The target was an HK97 gp10 family phage protein from Hyphomicrobiales.

Target sequence: MATLSFSAAVAQWADKVEGAVEAIFKEATHEVVEEMQKPIGQGGRMRVDTGFLRASLLASSTSMPAINASVNPVAGGSYAADFGQIEAVIAGADIGDTLYFGYTASYAGHREYGANGQPADGFVRLAAQNWPLIVERKASDLKARLGL

Starting binder sequence: GKVEKYAKELIELVKKDRKSATKLMLEIKKELSDEQKKEFKKEIKKYHKSGGLSFLDQTLIIFLILFFLL

The two are predicted to dock like this:
């Protein structure tokens, strides 16, 4: 090959690694969020009635979304999650940014951790526990696509 | 031991200098036997379980192991 200096070769590799890691991180983040949002009937752990809890998920690059106790589901209502906001925050992040994901529904914690004799649903924690497996799969797929 | 020293060094580098972490992984591939690489992976798992690694740090480490160690 054309001989690059060791420093130049290392810098060239570092740029490629950083780009790949950023892409894998964003793809893994998206998949974890999808797993968090997956209804029980579709293999997930989120109980869905009106959809209010699912719809209350926000992403932020600056701070943890706050609980909004002043907004509650209307009985018989129907709420749709807006994945576009979440996707825009993920896509817009730079490597090294901290991304925050939080449910603003006041009862989210009771559903996640359990309360009043109800078992913990764990829709956030158990999805997040999959992080190493998801990343390994994404990185393996990338390696295969590159013929490595 | 040597494996534990490399694992600790990699964990520290991924937090602050990703370019140096890549260089270290190339050195680890060269220096460790196949059995030592297995021990290295086990040692890295301890740091994942301790909760001292961000998701980004975990992603970088997994990537480096898959692309450069194995």
């Amino acid at each position: 090959m054309a001989t690059l200096s060791f420093s130049a070769a290392v810098a060239q590799w570092a740029d490629k690694v950083e780009g790949a890691v950023e892409a894998i991180f964003k793809e893994a983040t998206h998949e974890v969020v999808e797993e968090m949002q997956k209804p029980i009937g579709q293999g997930g752990r989120m109980r869905v009635d009106t959809g209010f809890l699912r719809a209350s998920l926000l992403a932020s690059s600056t701070s943890m979304p706050a609980i909004n106790a002043s907004v509650n589901p209307v009985a018989g209502g129907s709420y749709a999650a807006d994945f576009g906001q979440i996707e825009a925050v993920i896509a817009g992040a730079d490597i090294g940014d901290t991304l925050y994901f939080g449910y603003t529904a006041s009862y989210a914690g009771h559903r996640e951790y359990g309360a009043n004799g109800q078992p913990a649903d764990g829709f956030v924690r158990l999805a997040a526990q999959n992080w190493p497996l998801i990343v390994e799969r994404k990185a393996s797929d990338l390696k295969a696509r590159l013929g490595l | 031991g040597k494996v534990e020293k490399y694992a600790k060094e990699l964990i520290e580098l991924v937090k602050k200098d990703r370019k140096s972490a890549t260089k270290l992984m190339l050195e680890i591939k060269k220096e460790l036997s196949d059995e030592q690489k297995k021990e290295f992976k086990k040692e890295i798992k301890k740091y994942h379980k301790s909760g001292g690694l961000s998701f980004l740090d975990q992603t970088l480490i997994i990537f480096l192991i898959l692309f450069f160690l194995l």

All structures and changes in binding described here were computed, not measured in an experiment.

## Step 1: Y47→A

The swap Y47→A, in helix 3 of the binder, was predicted to be neutral. Neither tyrosine nor alanine made lasting contact with the target, which probably explains why a large ring could be removed at no apparent cost. The starting design remained the reference, the best design so far and the basis for the next swap.

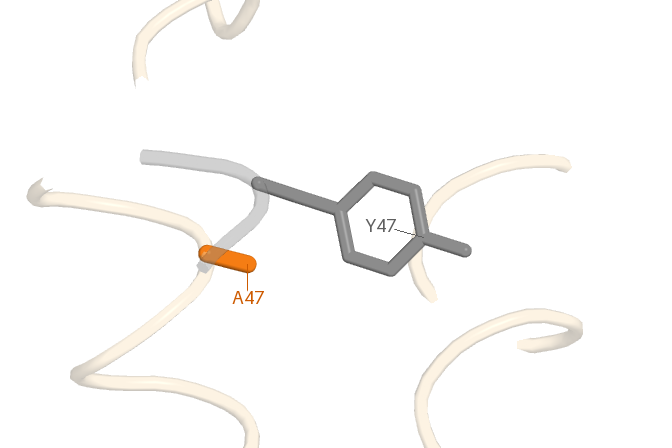
Binder swap Y47→A, with the old side chain in gray and the new in orange; target residues, blue in close-ups, are too distant to appear here. In every panel, a dashed line is a polar contact in that particular model; the text follows the consensus of the predictions, so the two can differ.

## Step 2: F67→W

Predicted affinity fell with F67→W in binder helix 4. The phenylalanine had rested against target A139, L142, K143 and L148, a patch formed largely by aliphatic carbons. The tryptophan variant could not be placed reliably on the target, so its contacts are unknown, though the wider ring may have been too much for this patch. F67 stayed.

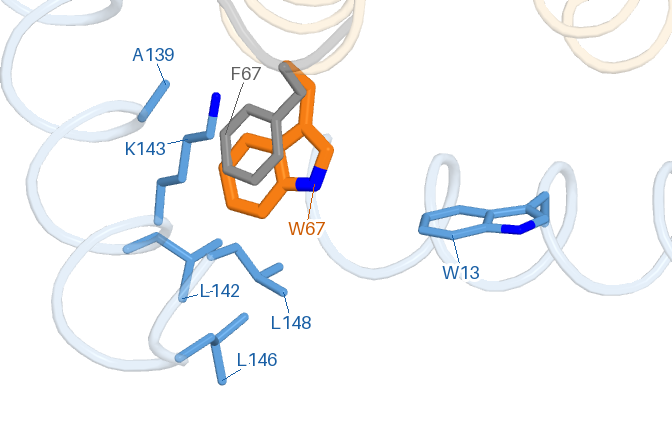
F67→W among target residues W13, A139, L142, K143, L146 and L148.

## Step 3: F63→W

One turn earlier in the same helix, F63→W was predicted to be strongly deleterious. Binder F63 had faced the hydrophobic side of a target helix, at V17, A20, V21 and I24. With tryptophan, no dependable bound arrangement emerged, suggesting that there was little room for extra bulk between the two helices. The swap was dropped.

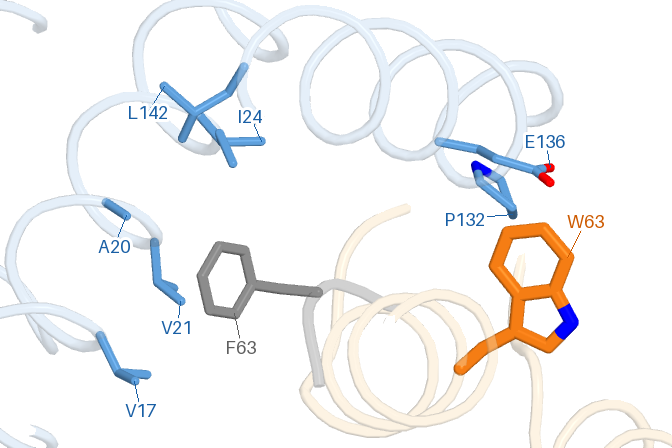
F63→W laid onto the earlier design's pose, near target V17, A20, V21 and I24.

## Step 4: F55→D

With F55→D, predicted affinity decreased sharply. Near the start of binder helix 4, F55 had lain against target A128 and W131 and formed a backbone hydrogen bond to W131. The aspartate variant had no well-defined binding mode. A short, charged group is a poor substitute for a ring on a nonpolar surface, and stripping away its water was probably costly. The reference was unchanged.

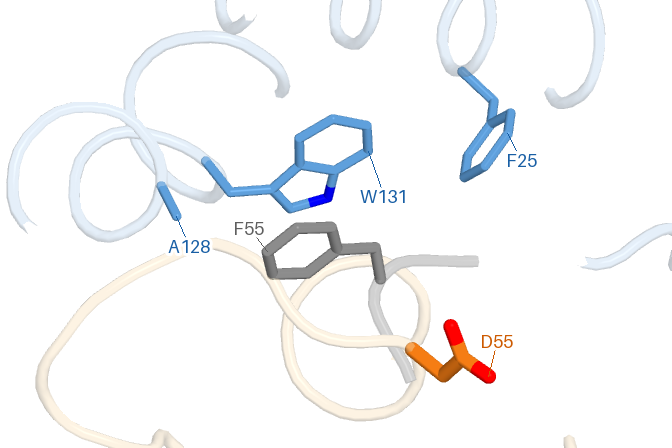
F55→D superimposed on the earlier design's pose, with target F25, A128 and W131.

## Step 5: F63→V

Predicted affinity rose with F63→V, and this variant became the reference. Where phenylalanine had reached target V17, A20, V21 and I24, valine touched only V21, and binder F67 also lost target A139. Binder helix 2, however, gained contacts: T22 met target W13 and A14, and L26 met target W13.

Together with the tryptophan result, this suggests that a large residue at position 63 propped the proteins apart, while a compact one let a neighbouring helix settle onto the target. A side chain can thus make fewer contacts itself and still improve the modelled interface.

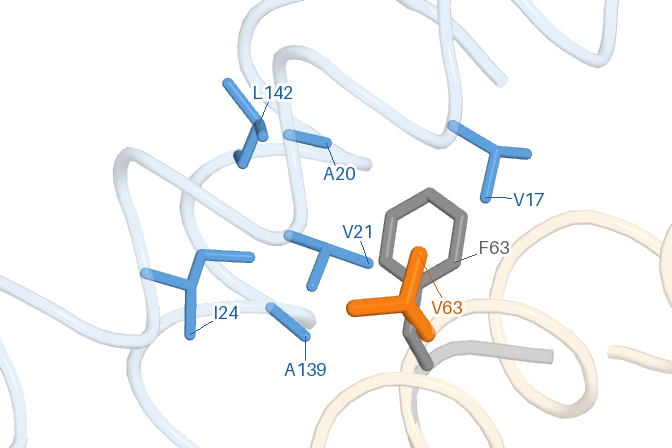
F63→V beside target V17, A20, V21, I24, A139 and L142.

## Step 6: F68→Y

The F68→Y variant underperformed in silico and was set aside. Near the end of binder helix 4, either ring contacted target W13 and V17. The losses appeared in helix 2, where binder R18, K19 and K23 parted from target I95, A14 and F6, respectively. Accommodating a polar hydroxyl in these hydrophobic surroundings may have shifted that helix.

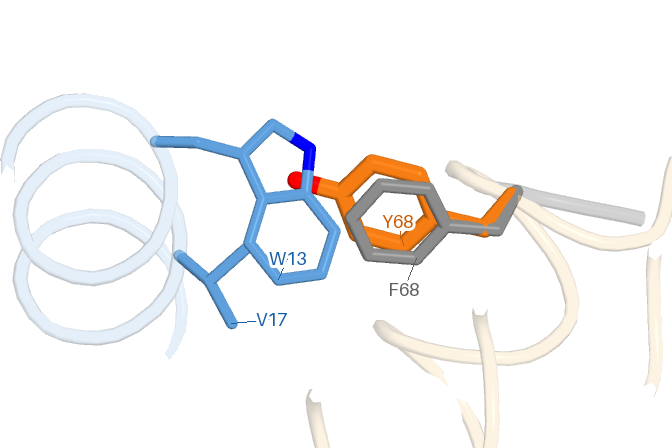
F68→Y next to target W13 and V17.

## Step 7: F55→D

Applied to the reference that now carried V63, F55→D was again expected to reduce affinity greatly. In place of a ring seated on target A128 and W131, there was once more no trustworthy model of the complex. The gains at binder helix 2 apparently could not offset a charge at this end of helix 4, and F55 was retained.

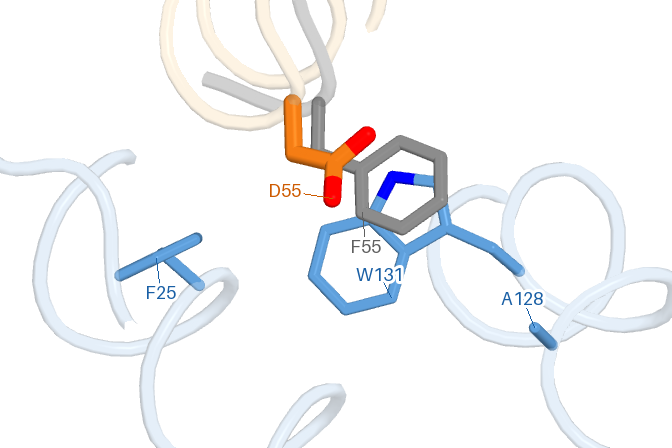
F55→D in the V63 binder, with target F25, A128 and W131.

## Step 8: L60→V

Shortening a helix 4 side chain through L60→V left predicted affinity about the same. Valine reached target V21 just as leucine had, although binder L26 lost its contact with target F6. Either aliphatic residue seemed sufficient to cover this spot, and the reference kept L60.

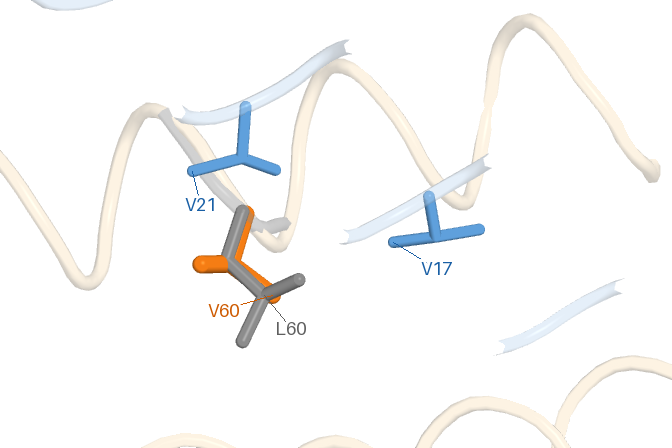
L60→V alongside target V17 and V21.

## Step 9: L56→Y

L56→Y, early in binder helix 4, was predicted to be deleterious. Leucine had sat against target F25 and I95. Tyrosine kept both and extended to target V21, but binder R18 lost its hold on I95. The longer, more polar side chain may have crowded a patch shared with helix 2, outweighing its added reach. It was not carried forward.

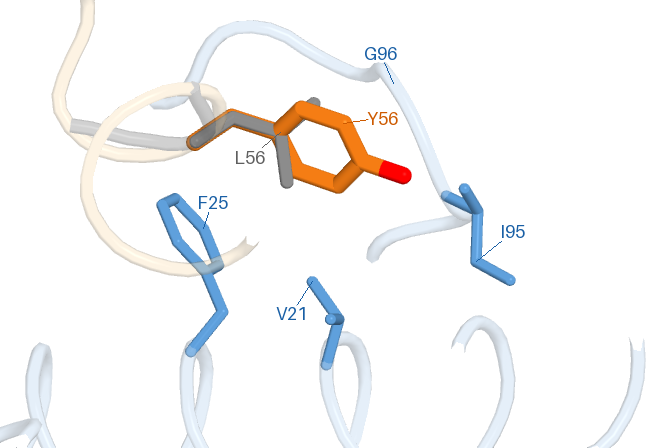
L56→Y with target V21, F25, I95 and G96.

## Step 10: L66→V

The L66→V variant outperformed the reference in silico and replaced it. In the later part of binder helix 4, leucine had contacted target E136 and A139. Valine leaned on A139 and K143 instead, preserving the backbone hydrogen bond to target K143. A compact nonpolar group may sit more comfortably along the lysine's hydrocarbon stem than a longer one does beside a glutamate.

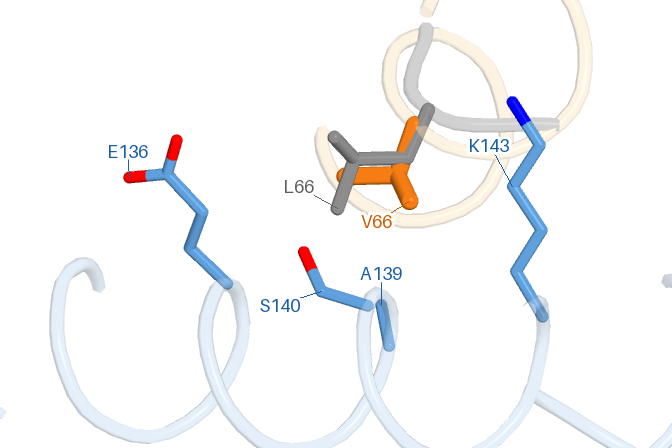
L66→V near target E136, A139, S140 and K143.

## Step 11: V66→P

At the same position, V66→P made predicted affinity fall steeply. Valine had engaged target A139 and K143, including the backbone hydrogen bond, whereas the proline variant found no convincing placement. Proline lacks the amide hydrogen that a regular helix needs, so it probably distorted the end of binder helix 4, which also carries F67 and F68. V66 stayed.

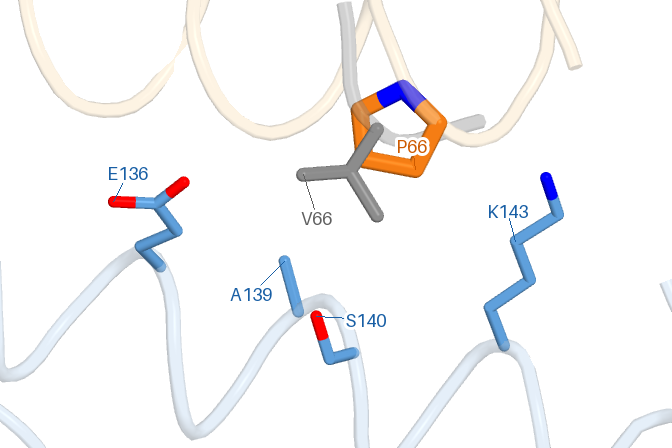
V66→P near target E136, A139, S140 and K143.

## Step 12: L26→V

In binder helix 2, L26→V was predicted to be neutral. Leucine had spanned target F6, V10 and W13, while valine reached only F6, and binder K19 lost target V10 as well. The contacts alone do not explain why this thinner packing was tolerated, but the position may contribute less than its reach implies. The reference kept L26.

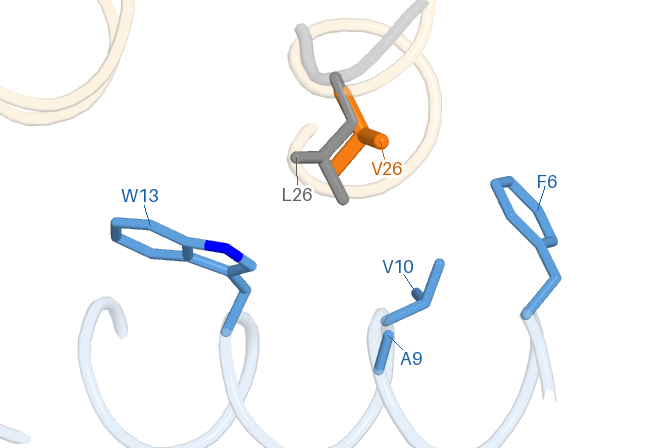
L26→V with target F6, A9, V10 and W13.

## Step 13: F68→I

Predicted affinity held roughly level with F68→I, which was not adopted. Isoleucine maintained the contact with target W13. Elsewhere, binder V63 gained target V17 and binder F67 gained target A139 and L146, while the salt bridge from binder R18 to target E18 and the backbone hydrogen bond from binder L70 to target K143 disappeared. These changes may have cancelled out. Given the tyrosine result, nonpolar character seemed to matter more here than a ring.

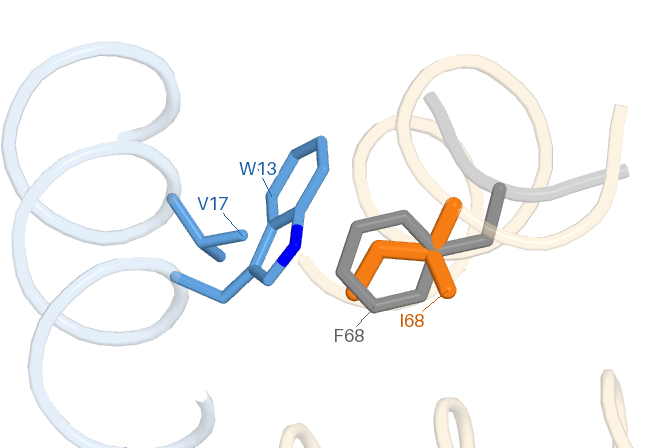
F68→I next to target W13 and V17.

## Step 14: L70→N

L70→N, in the loop at the binder's C-terminus, was predicted to be beneficial and joined V63 and V66 in the reference. Both residues made the same backbone hydrogen bond to target K143, so the contacts offer no explanation. One possibility is that a polar amide suited the end of the chain better than a leucine with no hydrophobic partner on the target.

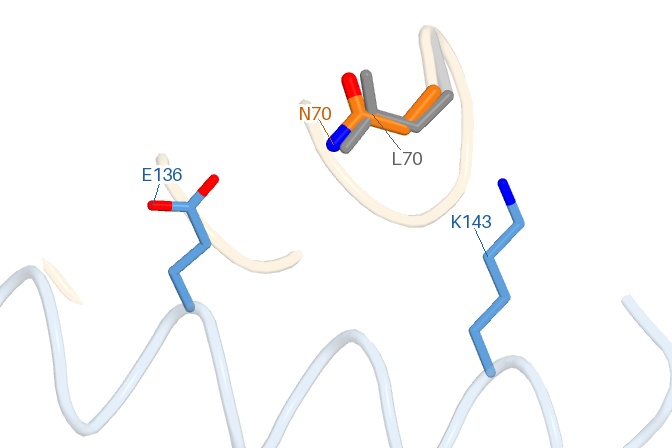
L70→N beside target E136 and K143.

## Step 15: I62→W

Predicted affinity decreased with I62→W in the middle of binder helix 4. Both side chains lay against target P132, V135 and E136. Binder H48, V63 and V66 picked up target P132, V17 and S140, respectively, but binder K19 lost target A14 and binder F68 lost target V17. The bulky indole may have tilted the binder into a poorer overall fit. I62 was kept.

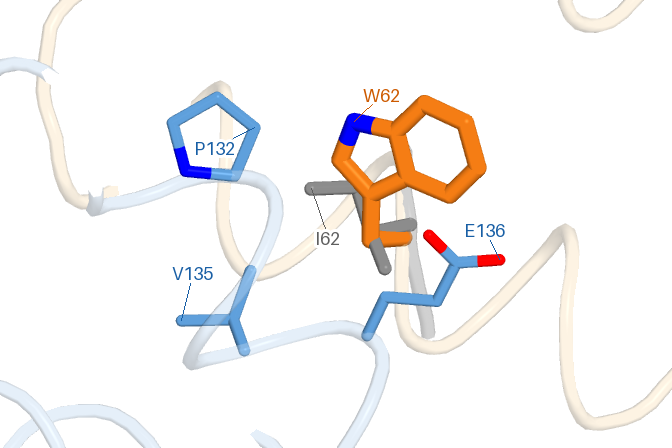
I62→W with target P132, V135 and E136.

## Step 16: F55→I

F55→I was expected to reduce affinity, and the reference stood. Isoleucine touched target F25 and W131 but gave up target A128 and the backbone hydrogen bond to W131. Nearby, binder L56, Q58 and T59 separated from target F25, W131 and V21, respectively. The penalty was milder than with aspartate, suggesting that hydrophobicity met part of the need and that the flat ring also helped seat the start of helix 4.

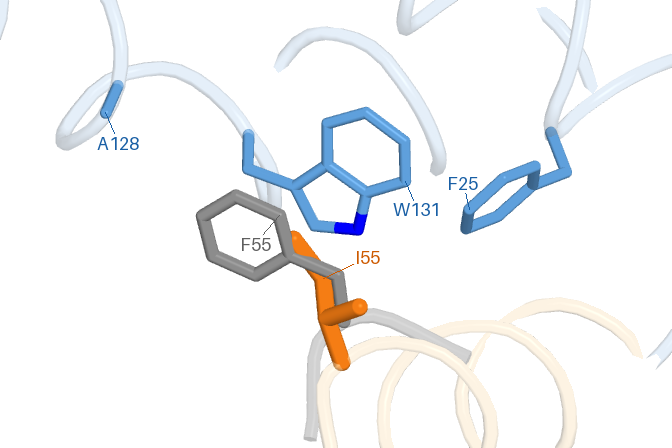
F55→I among target F25, A128 and W131.

## Step 17: T59→Y

The T59→Y variant underperformed by a wide margin in silico and was discarded. In binder helix 4, threonine had nestled against target V21, I24 and V135 while hydrogen bonding to W131. Tyrosine added packing with target F25, I95 and W131, and hydrogen bonded to the backbone of V21 and F25 instead.

Binder V66 and F67 gained target E136 and A139, but binder K19, L56 and L60 lost target A14, F25 and V21, respectively. The large ring probably made its contacts at the expense of its neighbours and of the original hydrogen bond.

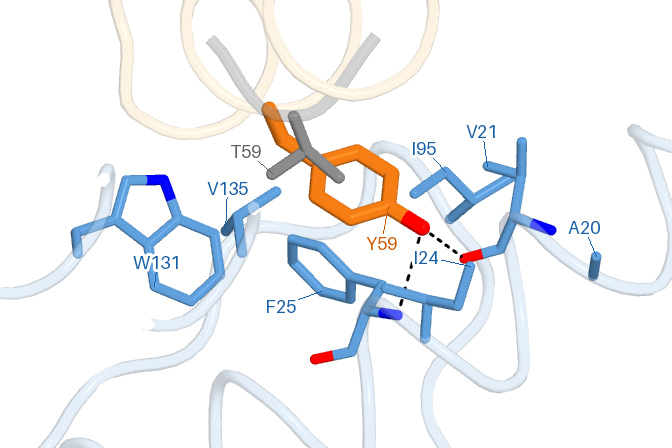
T59→Y amid target A20, V21, I24, F25, I95, W131 and V135.

## Step 18: R18→T

R18→T, in binder helix 2, produced no clear change in predicted affinity. Arginine had formed a salt bridge with target E18 and touched I95, whereas threonine simply rested against target V17 and E18. Salt bridges often yield little net energy because water competes for both charges, which may explain why this one was dispensable. R18 remained in the reference.

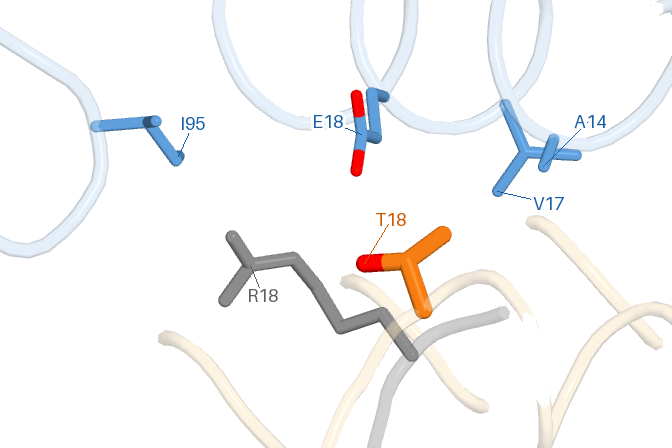
R18→T near target A14, V17, E18 and I95.

## Step 19: T59→I

T59→I was predicted to be highly deleterious, so T59 was retained. Isoleucine kept target V21, I24 and V135 and added packing with F25 and W131, but had no hydroxyl to hydrogen bond with W131. Binder K19, F55 and L56 also lost target A14, A128 and F25, respectively. Both replacements at position 59 were larger than threonine and both broke that bond, so size, the bond or the two together could account for the penalty.

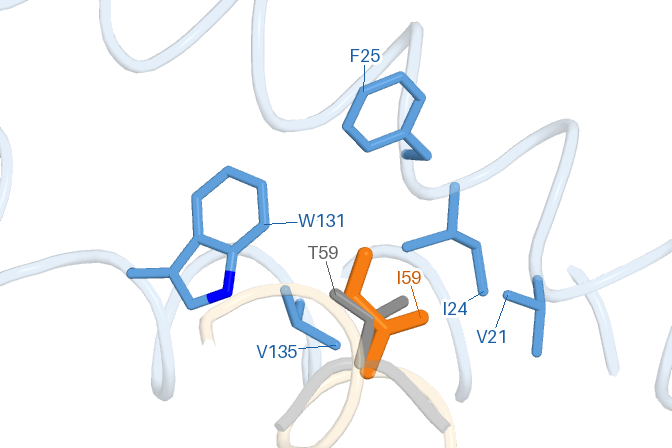
T59→I amid target V21, I24, F25, W131 and V135.

## The final design

The best design overall carried F63→V, L66→V and L70→N, and it far outperformed the starting binder in silico.

Final binder sequence: GKVEKYAKELIELVKKDRKSATKLMLEIKKELSDEQKKEFKKEIKKYHKSGGLSFLDQTLIIVLIVFFLN

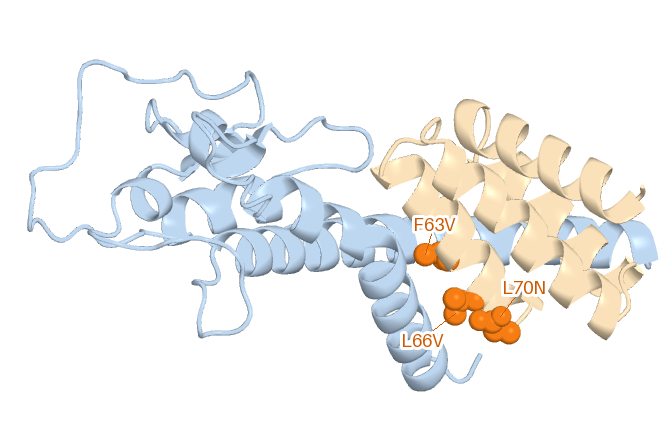
The whole final complex, with the target in pale blue, the binder in pale orange and the side chains that differ from the start as orange spheres.

## What this target wants from a binder

The predictions favored a largely hydrophobic helix 4 laid between the target's V17–F25 and A128–K143 stretches, with helix 2 covering target F6, V10, W13 and A14. Binder positions 55 and 59 were especially demanding, and both engaged target W131. Phenylalanine did best at 55, while at 59 the preference was for threonine, which is small and able to hydrogen bond.

Further along the binder, the predictions favored compact nonpolar side chains: valine at 63 and 66, and isoleucine over tryptophan at 62. Leucine was preferred to tyrosine at 56, and phenylalanine to tryptophan at 67. Position 68 accepted phenylalanine or isoleucine, and asparagine beat leucine at the terminus. Binder positions 18, 26, 47 and 60 each tolerated the smaller residue tried.

The changes to avoid, by these predictions, were a negative charge at 55, proline at 66, tyrosine at 56 or 68, and added bulk at 59, 62, 63 or 67. Modelled binding tended to be best when each side chain left room for its neighbours to reach the target, even if a larger one could have made more contacts of its own.